Target, a bacterial phosphoesterase: MKIGVISDTHGHVPEEALAALAGVEHILHAGDVGPMAVIQKLECIAPVTAVRGNTDHGIDLPETAVFERGEIKFLLHHIVDYPKPTGSAAEAIKEYQPDVVVFGHTHMPCDEDSDGLRWLNPGSAAQPRGLHPASIMLIEVGESLGTQLVVLDRELPA

Starting binder, a nanobody (VHH): QLQLVESGGGLVQPGGSLRLSCAASGFSFKLYDMAWVRQPHGKGLEYIATIRFKGRSTWYSDSVKGRFTISRDNAKNTLYLQMNSLKPEDTAMYYCARLRFNFGDYELEYKGQGTQVTVSS

Computed backbone of the complex, before any changes:
Amino acid sequence: MKIGVISDTHGHVPEEALAALAGVEHILHAGDVGPMAVIQKLECIAPVTAVRGNTDHGIDLPETAVFERGEIKFLLHHIVDYPKPTGSAAEAIKEYQPDVVVFGHTHMPCDEDSDGLRWLNPGSAAQPRGLHPASIMLIEVGESLGTQLVVLDRELPA
Amino acid sequence: QLQLVESGGGLVQPGGSLRLSCAASGFSFKLYDMAWVRQPHGKGLEYIATIRFKGRSTWYSDSVKGRFTISRDNAKNTLYLQMNSLKPEDTAMYYCARLRFNFGDYELEYKGQGTQVTVSS
């Protein structure tokens, strides 16, 4: 099972992101989507599970979503205050008891362990911050669990 | 804080058996492929057994196949190695290791402090 993870699109899905998502069986969107046209565009590739972010006004998306595959529970929540979750993120983690937390907001990629959880942030597909290029993430759930950050800007310094 | 703590090593006669344990903490153990690696004195690391994160798929080096059994208990965050029919050439420091699978790459990410196994008359 190959899963695409994208976040912080803010109304724009680059063509390189669509190409990198080709062949995935599901897409997780960790929030700050922009208009529903973004979801519809991603749905041309695969089914989408999405949450709303702090800039998503008037869009019918939940604050928290759960996605399960291969005996792994993924919790999607846009703002988690990694590594010490607070508020509704902390409540959702307690309620759903996930294995993996998928988040956004920071526009910076993350793949780390803390407090018995694996924390994933794909970065921003459209609006990267700091020294990080635009990115998405791929997850493979099979005999092994694999993750891969996919850089969308190939002009990174050597 | 990530930790891997091996135990169960010791001195044993040829033909004997030992069971190694590795207690894991500070990470989601059930999400990671795990390995036992060993290092004979003055030699490099040798992968001897691996187990996929679900516990259903295993691999063994030819040197231990049929004699050693790797297993895991994801509820207890524990990795095991059952070693039977031990030989003097099995004498080594044995390490529990966490593996990372990154699409096309499979790397030893962390190993513990090790437990010594000595097979001698």
């Amino acid at each position: 099972m190959k899963i695409g993870v994208i976040s912080d699109t803010h109304g724009h899905v680059p063509e390189e992101a669509l190409a990198a998502l080709a062949g995935v069986e599901h897409i997780l969107h960790a929030g700050d989507v922009g208009p529903m046209a973004v979801i519809q565009k991603l749905e041309c590739i695969a089914p989408v599970t999405a949450v709303r972010g702090n800039t998503d006004h008037g869009i019918d998306l939940p604050e928290t979503a759960v996605f399960e595959r291969g005996e792994i529970k993924f919790l999607l929540h846009h703002i988690v205050d990694y590594p010490k979750p607070t508020g509704s993120a902390a409540e959702a983690i307690k309620e759903y008891q996930p294995d993996v937390v998928v988040f956004g907001h920071t526009h910076m990629p993350c793949d780390e362990d803390s407090d018995g959880l694996r924390w994933l942030n794909p970065g921003s597909a459209a609006q990267p911050r700091g020294l990080h290029p635009a990115s998405i993430m791929l997850i493979e759930v099979g005999e092994s669990l694999g993750t891969q950050l996919v850089v969308l800007d190939r002009e990174l310094p050597a | 804080q990530l930790q891997l703590v091996e135990s169960g090593g010791g001195l044993v006669q040829p033909g004997g058996s030992l069971r190694l344990s590795c207690a894991a903490s500070g990470f989601s153990f059930k999400l990671y492929d795990m390995a036992w690696v060993r290092q004979p004195h003055g030699k490099g690391l040798e992968y001897i057994a691996t187990i996929r994160f679900k516990g259903r798929s295993t691999w063994y080096s030819d040197s231990v196949k049929g004699r050693f059994t790797i297993s895991r208990d994801n509820a207890k965050n524990t990795l095991y190695l059952q070693m039977n029919s031990l030989k003097p050439e099995d004498t080594a420091m044995y390490y529990c290791a966490r593996l990372r699978f990154n699409f096309g790459d499979y790397e030893l990410e962390y190993k513990g402090q090790g437990t010594q196994v000595t097979v001698s008359s």

The site is a set of target strands and their adjoining loops. It includes hydrophobic Ile72 and Leu145, acidic Glu71, Asp99, Asp111 and Asp113, basic Arg118, and the stretch from Leu138 to Gln148. Numbering is sequential along each chain, with no antibody scheme, and all substitutions are in the binder. Nothing here is measured in the lab: both the structures and the effects are computed predictions.

## Positions 33 and 106

Once p.Asp33Gln/p.Tyr106Thr is made, the binder is predicted to grip far more loosely than the starting design, which remains the baseline. Binder Asp33 originally hydrogen-bonds to target Ser144, which binder Tyr106 only grazes. The mutant cannot be placed reliably, so disruption at that serine is only a possible cause.

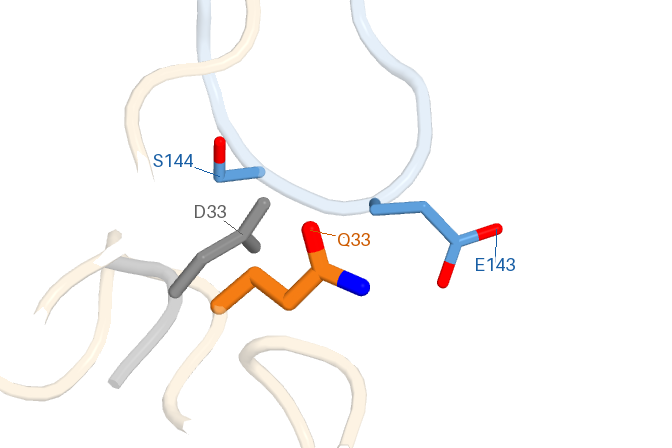
The p.Asp33Gln site, with the old side chain gray, the new one orange, and target Glu143 and Ser144 blue. Dashes in these pictures mark polar contacts in a single prediction; some don't hold up in repeat predictions, and the text doesn't count them.

## Positions 32 and 56

Per the model, binding after p.Tyr32Lys/p.Arg56Phe falls far below the baseline. Beforehand, binder Tyr32 hydrogen-bonds to target Asp113 and rests against target Arg118, while binder Arg56 pairs with target Glu71. No dependable complex emerges. Both a lysine near an arginine and the loss of a salt bridge could contribute.

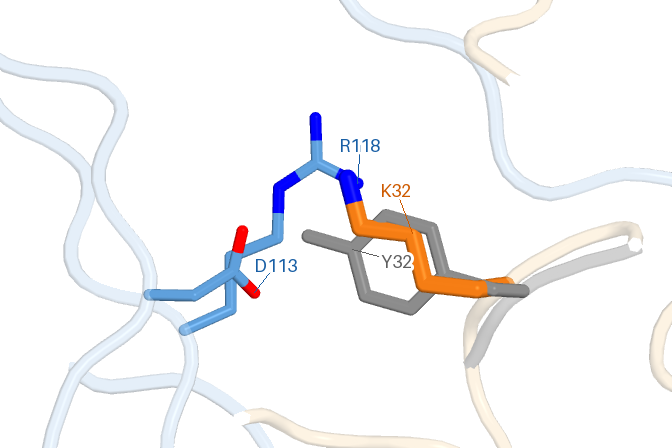
Binder p.Tyr32Lys with target Asp113 and Arg118.

## Position 28

The model suggests that p.Ser28Arg boosts affinity. The serine hardly reaches the target, whereas arginine forms a salt bridge with target Asp99 and a hydrogen bond to the backbone of target Gly116. Its length and positive charge appear to suit this acidic edge. The mutant becomes the baseline.

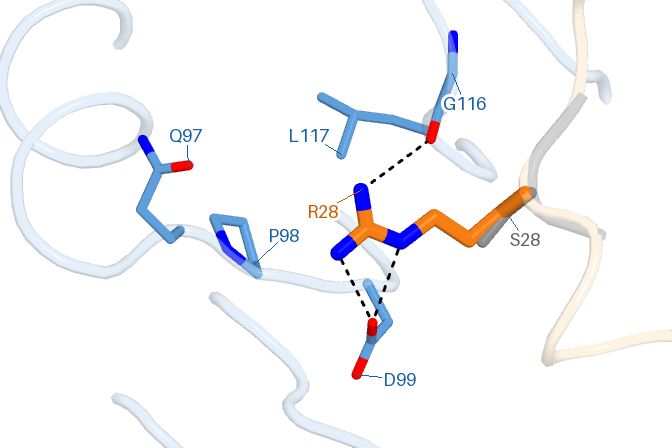
Binder p.Ser28Arg with target Pro98, Asp99 and Gly116.

## Positions 52 and 54

With p.Arg52Asn/p.Lys54Arg, binding is expected to increase. Binder Arg52 simply lies against target Glu143, while asparagine hydrogen-bonds to its side chain and backbone. At binder position 54, arginine keeps lysine's contact with target Gly70 and adds hydrogen bonds to the target backbone at Gly70 and Gly142. Either substitution may be responsible, and both are carried forward.

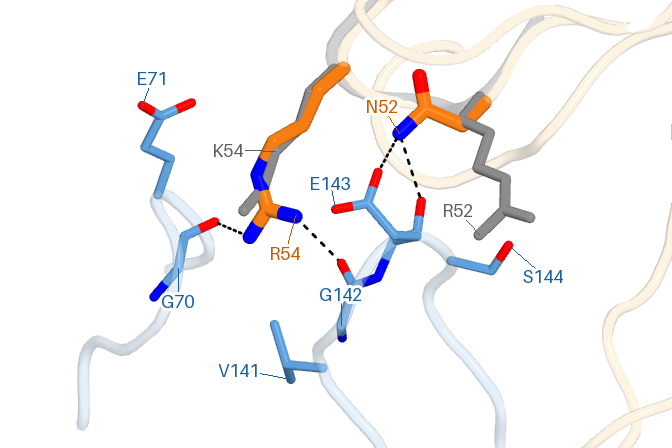
Binder p.Arg52Asn/p.Lys54Arg with target Gly70, Gly142 and Glu143.

## Positions 52 and 102

Between the baseline and p.Asn52Arg/p.Asn102Ser, the better predicted binder is the baseline. Restoring arginine trades the hydrogen bonds to target Glu143 for bonding to target Ser144, and binder Phe101 loses contact with target Gly146. Binder residue 102 only skims target Thr147 in either form, so the bulky arginine is the likelier cause.

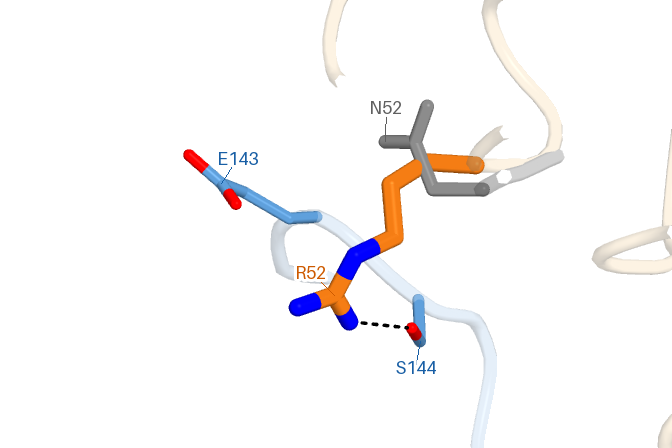
Binder p.Asn52Arg with target Glu143 and Ser144.

## Positions 32 and 33

Once p.Tyr32Asn/p.Asp33Asn is made, the modelled grip is much looser. Binder Asn32 makes no lasting contact, giving up tyrosine's hold on target Asp113 and Arg118. Binder Asn33 stays against target Ser144, but its hydrogen bond shifts to the backbone of target Glu143. Loss of the ring, the charge or both may be responsible.

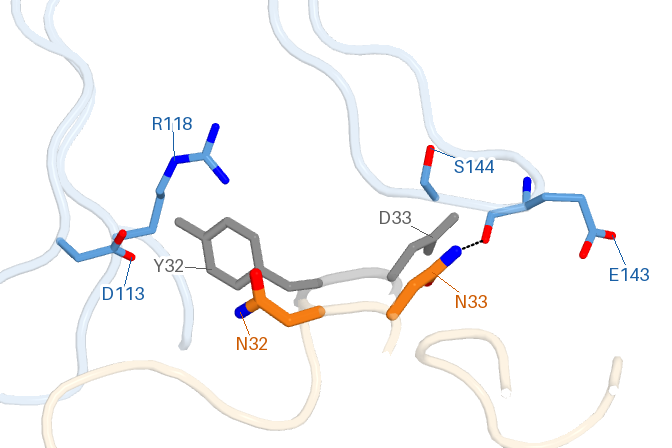
Binder p.Tyr32Asn/p.Asp33Asn with target Asp113, Arg118, Glu143 and Ser144.

## Position 53

Computed binding after p.Phe53Tyr moves neither up nor down, and the baseline stays. Both rings lie against target Ile72, Glu143, Ser144 and Leu145. Tyrosine gains a hydrogen bond to the backbone of target Gly142, but binder Arg54 loses its own bond there, and binder Asn52 loses its bond to the target's Glu143 side chain. These changes may cancel.

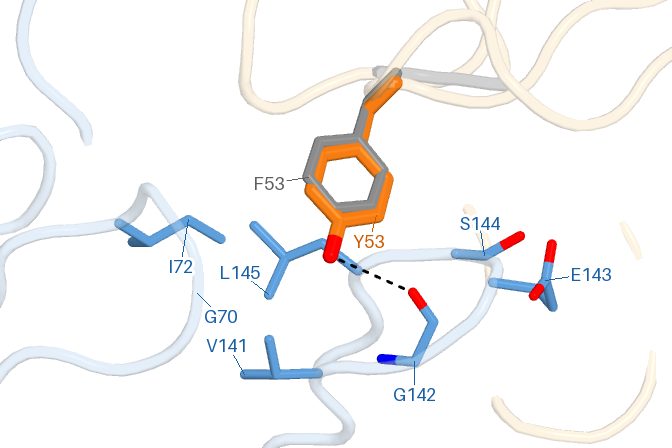
Binder p.Phe53Tyr with target Ile72, Gly142 and Leu145.

## Positions 33 and 57

Per the model, p.Asp33Tyr/p.Ser57His probably lowers affinity sharply. In the baseline, binder Asp33 hydrogen-bonds to target Ser144, and binder Ser57 just brushes target Glu143. A large ring may not fit where aspartate sits, but the mutant has no trustworthy placement to confirm this.

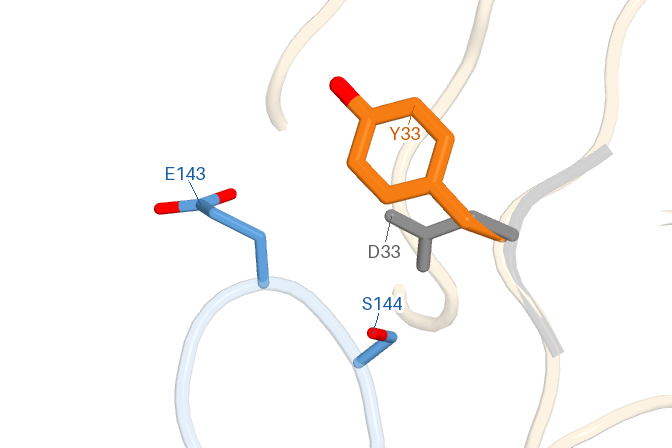
Binder p.Asp33Tyr with target Glu143 and Ser144.

## Positions 27 and 103

With p.Phe27Asn/p.Phe103Ser, binding is expected to decrease. Binder residue 27 touches target Asp113 either way. Binder Phe103 spreads across target Lys2, Leu138 to Glu140 and Gly146 to Gln148, whereas serine holds none of them steadily. Losing this broad aromatic contact is the more plausible explanation.

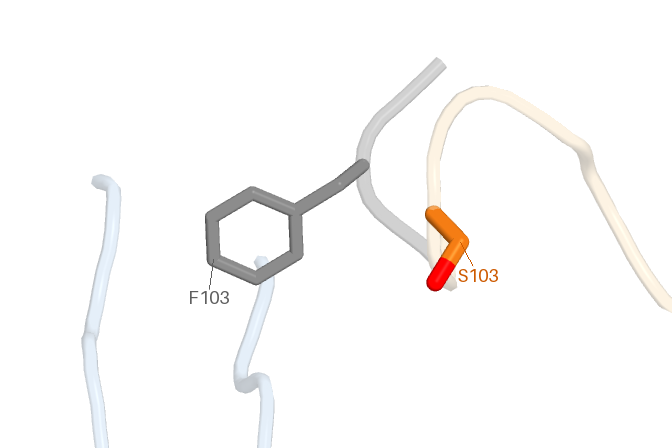
Binder p.Phe103Ser, with the old binder overlaid on the new pose and no target residue near enough to draw.

## Positions 32 and 57

Of the baseline and p.Tyr32Phe/p.Ser57Asp, neither is predicted to bind better, so the baseline stays. Phenylalanine loses tyrosine's hydrogen bond to target Asp113 but still leans on target Arg118, suggesting that the ring matters more than the hydroxyl. Replacing the peripheral serine with aspartate puts a like charge near target Glu143, with no evident net cost to the pair.

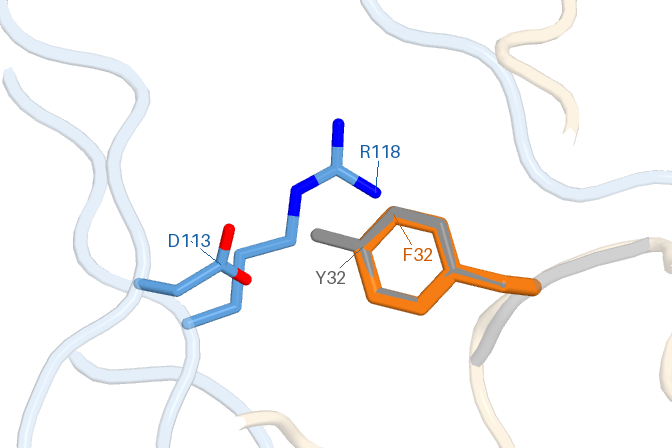
Binder p.Tyr32Phe with target Asp113 and Arg118.

## Positions 31 and 53

Once p.Leu31Ile/p.Phe53Tyr is made, the binder is predicted to grip more tightly, and both substitutions are kept. Isoleucine retains leucine's contacts with target Ile72, Asp99, Arg118 and Leu145, but not Val100. The new tyrosine leaves target Leu145 and hydrogen-bonds to the backbone of target Gly70, which binder Arg54 releases. Since p.Phe53Tyr alone is neutral, isoleucine seems to make the difference, perhaps by letting the ring settle differently.

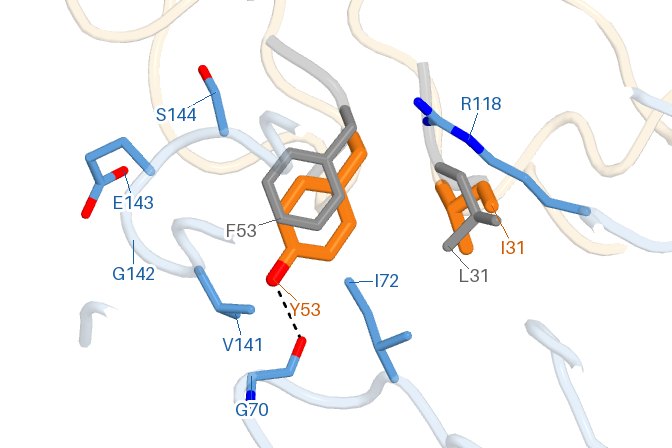
Binder p.Leu31Ile/p.Phe53Tyr with target Gly70, Ile72 and Arg118.

## Positions 53 and 101

Modelled binding after p.Tyr53Ile/p.Phe101Leu drops steeply. Isoleucine keeps target Glu143 and Ser144 but loses tyrosine's contacts with target Gly70 and Ile72. Leucine keeps target Gly146 and gains a backbone hydrogen bond with target Thr147, yet loses phenylalanine's contacts with target Ser144 and Leu145. Smaller aliphatic side chains may cover this surface too poorly.

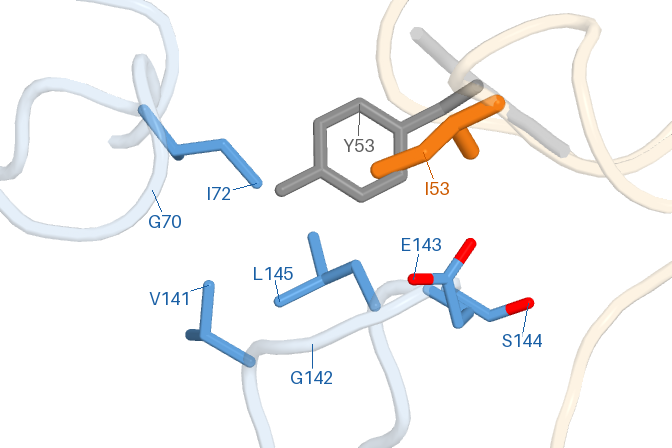
Binder p.Tyr53Ile with target Gly70, Ile72, Glu143 and Ser144.

## Position 57

Per the model, p.Ser57His probably leaves affinity unchanged, and it is not kept. Serine and histidine both make only glancing contact with target Glu143. Although the baseline has since changed, this points to p.Asp33Tyr as the damaging half of the earlier pair.

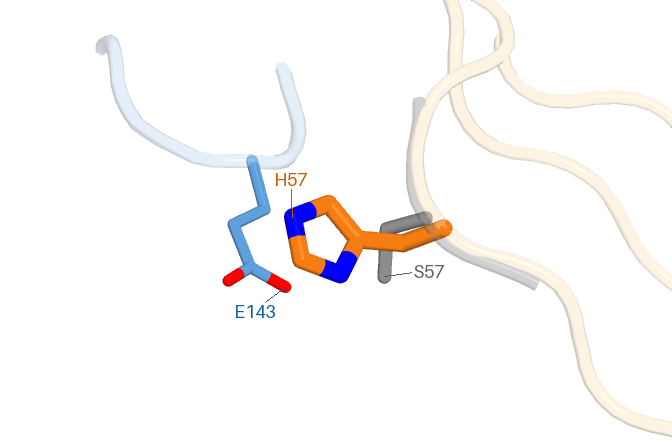
Binder p.Ser57His with target Glu143.

## Positions 52 and 106

With p.Asn52Ser/p.Tyr106His, binding is expected to rise, and the mutant becomes the baseline. Histidine preserves the hydrogen bond that binder Tyr106 now makes to target Ser144. Serine gives up asparagine's bonds to target Glu143, which instead gains a salt bridge from binder Arg54 and a hydrogen bond from binder Ser57. A smaller residue 52 may make room for these partners, though neither substitution is tested alone.

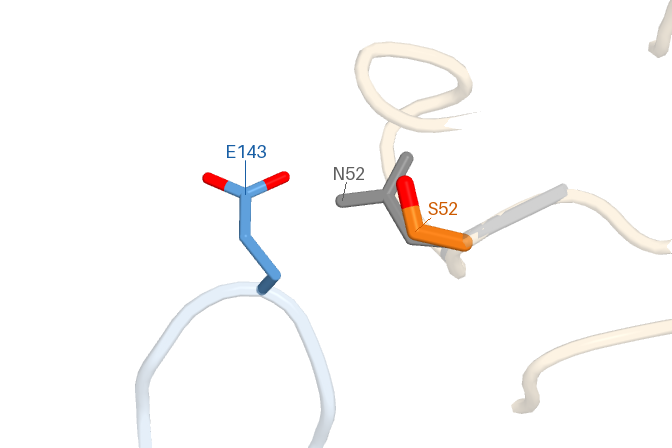
Binder p.Asn52Ser with target Glu143.

## Positions 32 and 101

Between the baseline and p.Tyr32Val/p.Phe101Arg, the baseline is by far the better predicted binder. Valine loses tyrosine's contacts with target Asp113 and Arg118. Arginine keeps phenylalanine's contacts except target Glu140, and bonds backbone to backbone with target Thr147. Binder Arg54 and Ser57 lose their bonds to target Glu143, as does binder Arg100 to target Thr147. The result fits a need for a ring at position 32 without isolating it.

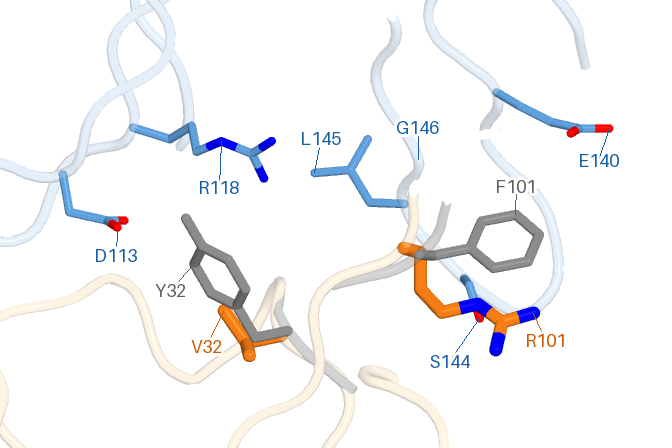
Binder p.Tyr32Val/p.Phe101Arg with target Asp113, Arg118, Glu140 and Leu145.

## Positions 31 and 100

Once p.Ile31Thr/p.Arg100Lys is made, the predicted grip loosens. Smaller, polar threonine only skims the patch around target Ile72 and Leu145 that isoleucine covers. Lysine retains arginine's charge but loses its salt bridge with target Asp111 and hydrogen bond to target Thr147. Either loss could explain the decline.

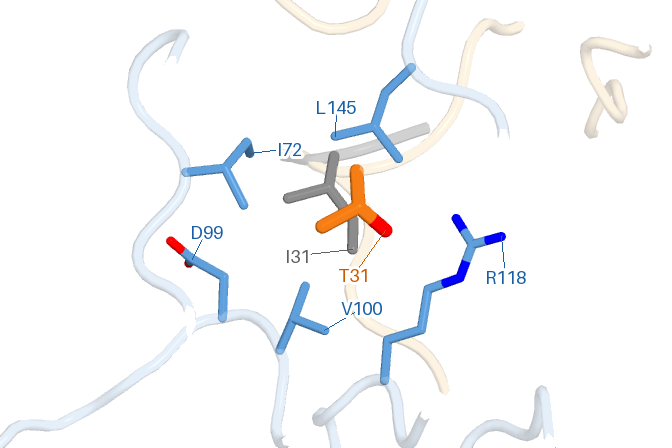
Binder p.Ile31Thr with target Ile72, Arg118 and Leu145.

## Position 28

Computed binding after p.Arg28Tyr moves far downward. Tyrosine still touches target Asp99 and Gly116 and hydrogen-bonds to the aspartate, but arginine's salt bridge and its current bond to the backbone of target Pro98 disappear. Binder Lys30 and Ile31 also stop resting against target Asp99. A positive charge here appears to help seat the whole loop.

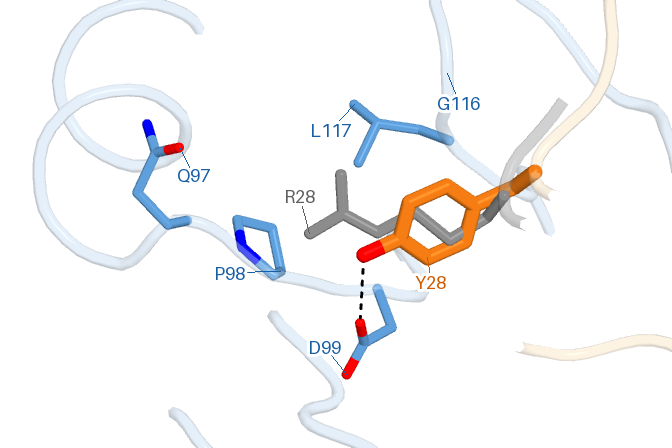
Binder p.Arg28Tyr with target Pro98, Asp99 and Gly116.

## The resulting design

The best design is the baseline established by p.Asn52Ser/p.Tyr106His. Relative to the start it carries p.Ser28Arg/p.Leu31Ile/p.Arg52Ser/p.Phe53Tyr/p.Lys54Arg/p.Tyr106His, and it is predicted to bind far better, with a confidently modelled interface.

Its sequence: QLQLVESGGGLVQPGGSLRLSCAASGFRFKIYDMAWVRQPHGKGLEYIATISYRGRSTWYSDSVKGRFTISRDNAKNTLYLQMNSLKPEDTAMYYCARLRFNFGDHELEYKGQGTQVTVSS

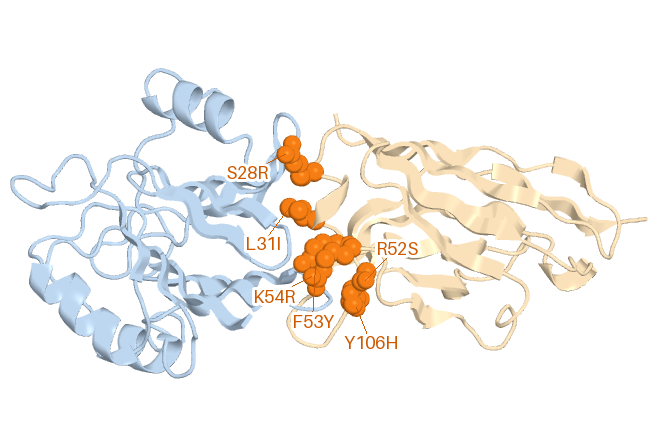
The whole final complex, target pale blue and binder pale orange, with side chains that differ from the start as orange spheres.

## What the target wants

The predictions favor positive side chains facing the target's acids. The clearest case is binder Arg28 at target Asp99. Binder Lys30, Arg54, Arg56, Arg98 and Arg100 also form salt bridges, with target Asp99, Glu143, Glu71, Asp113 and Asp111 respectively.

They also favor hydrophobic isoleucine at binder position 31, against target Ile72 and Leu145, and aromatic rings at binder positions 32, 53, 101 and 103. Around target Glu143 and Ser144, the preferred binder has Asp33, a small residue at 52 and a hydrogen-bonding side chain at 106. Binder position 57 appears tolerant, though it is tested only before its serine gains a hydrogen bond.

The models argue against tyrosine at binder position 28, threonine at 31, arginine at 52, lysine at 100, replacing Asp33, or swapping those aromatic rings for non-aromatic side chains. Except at position 28, these cautions rest on paired substitutions, so each position's share remains an inference.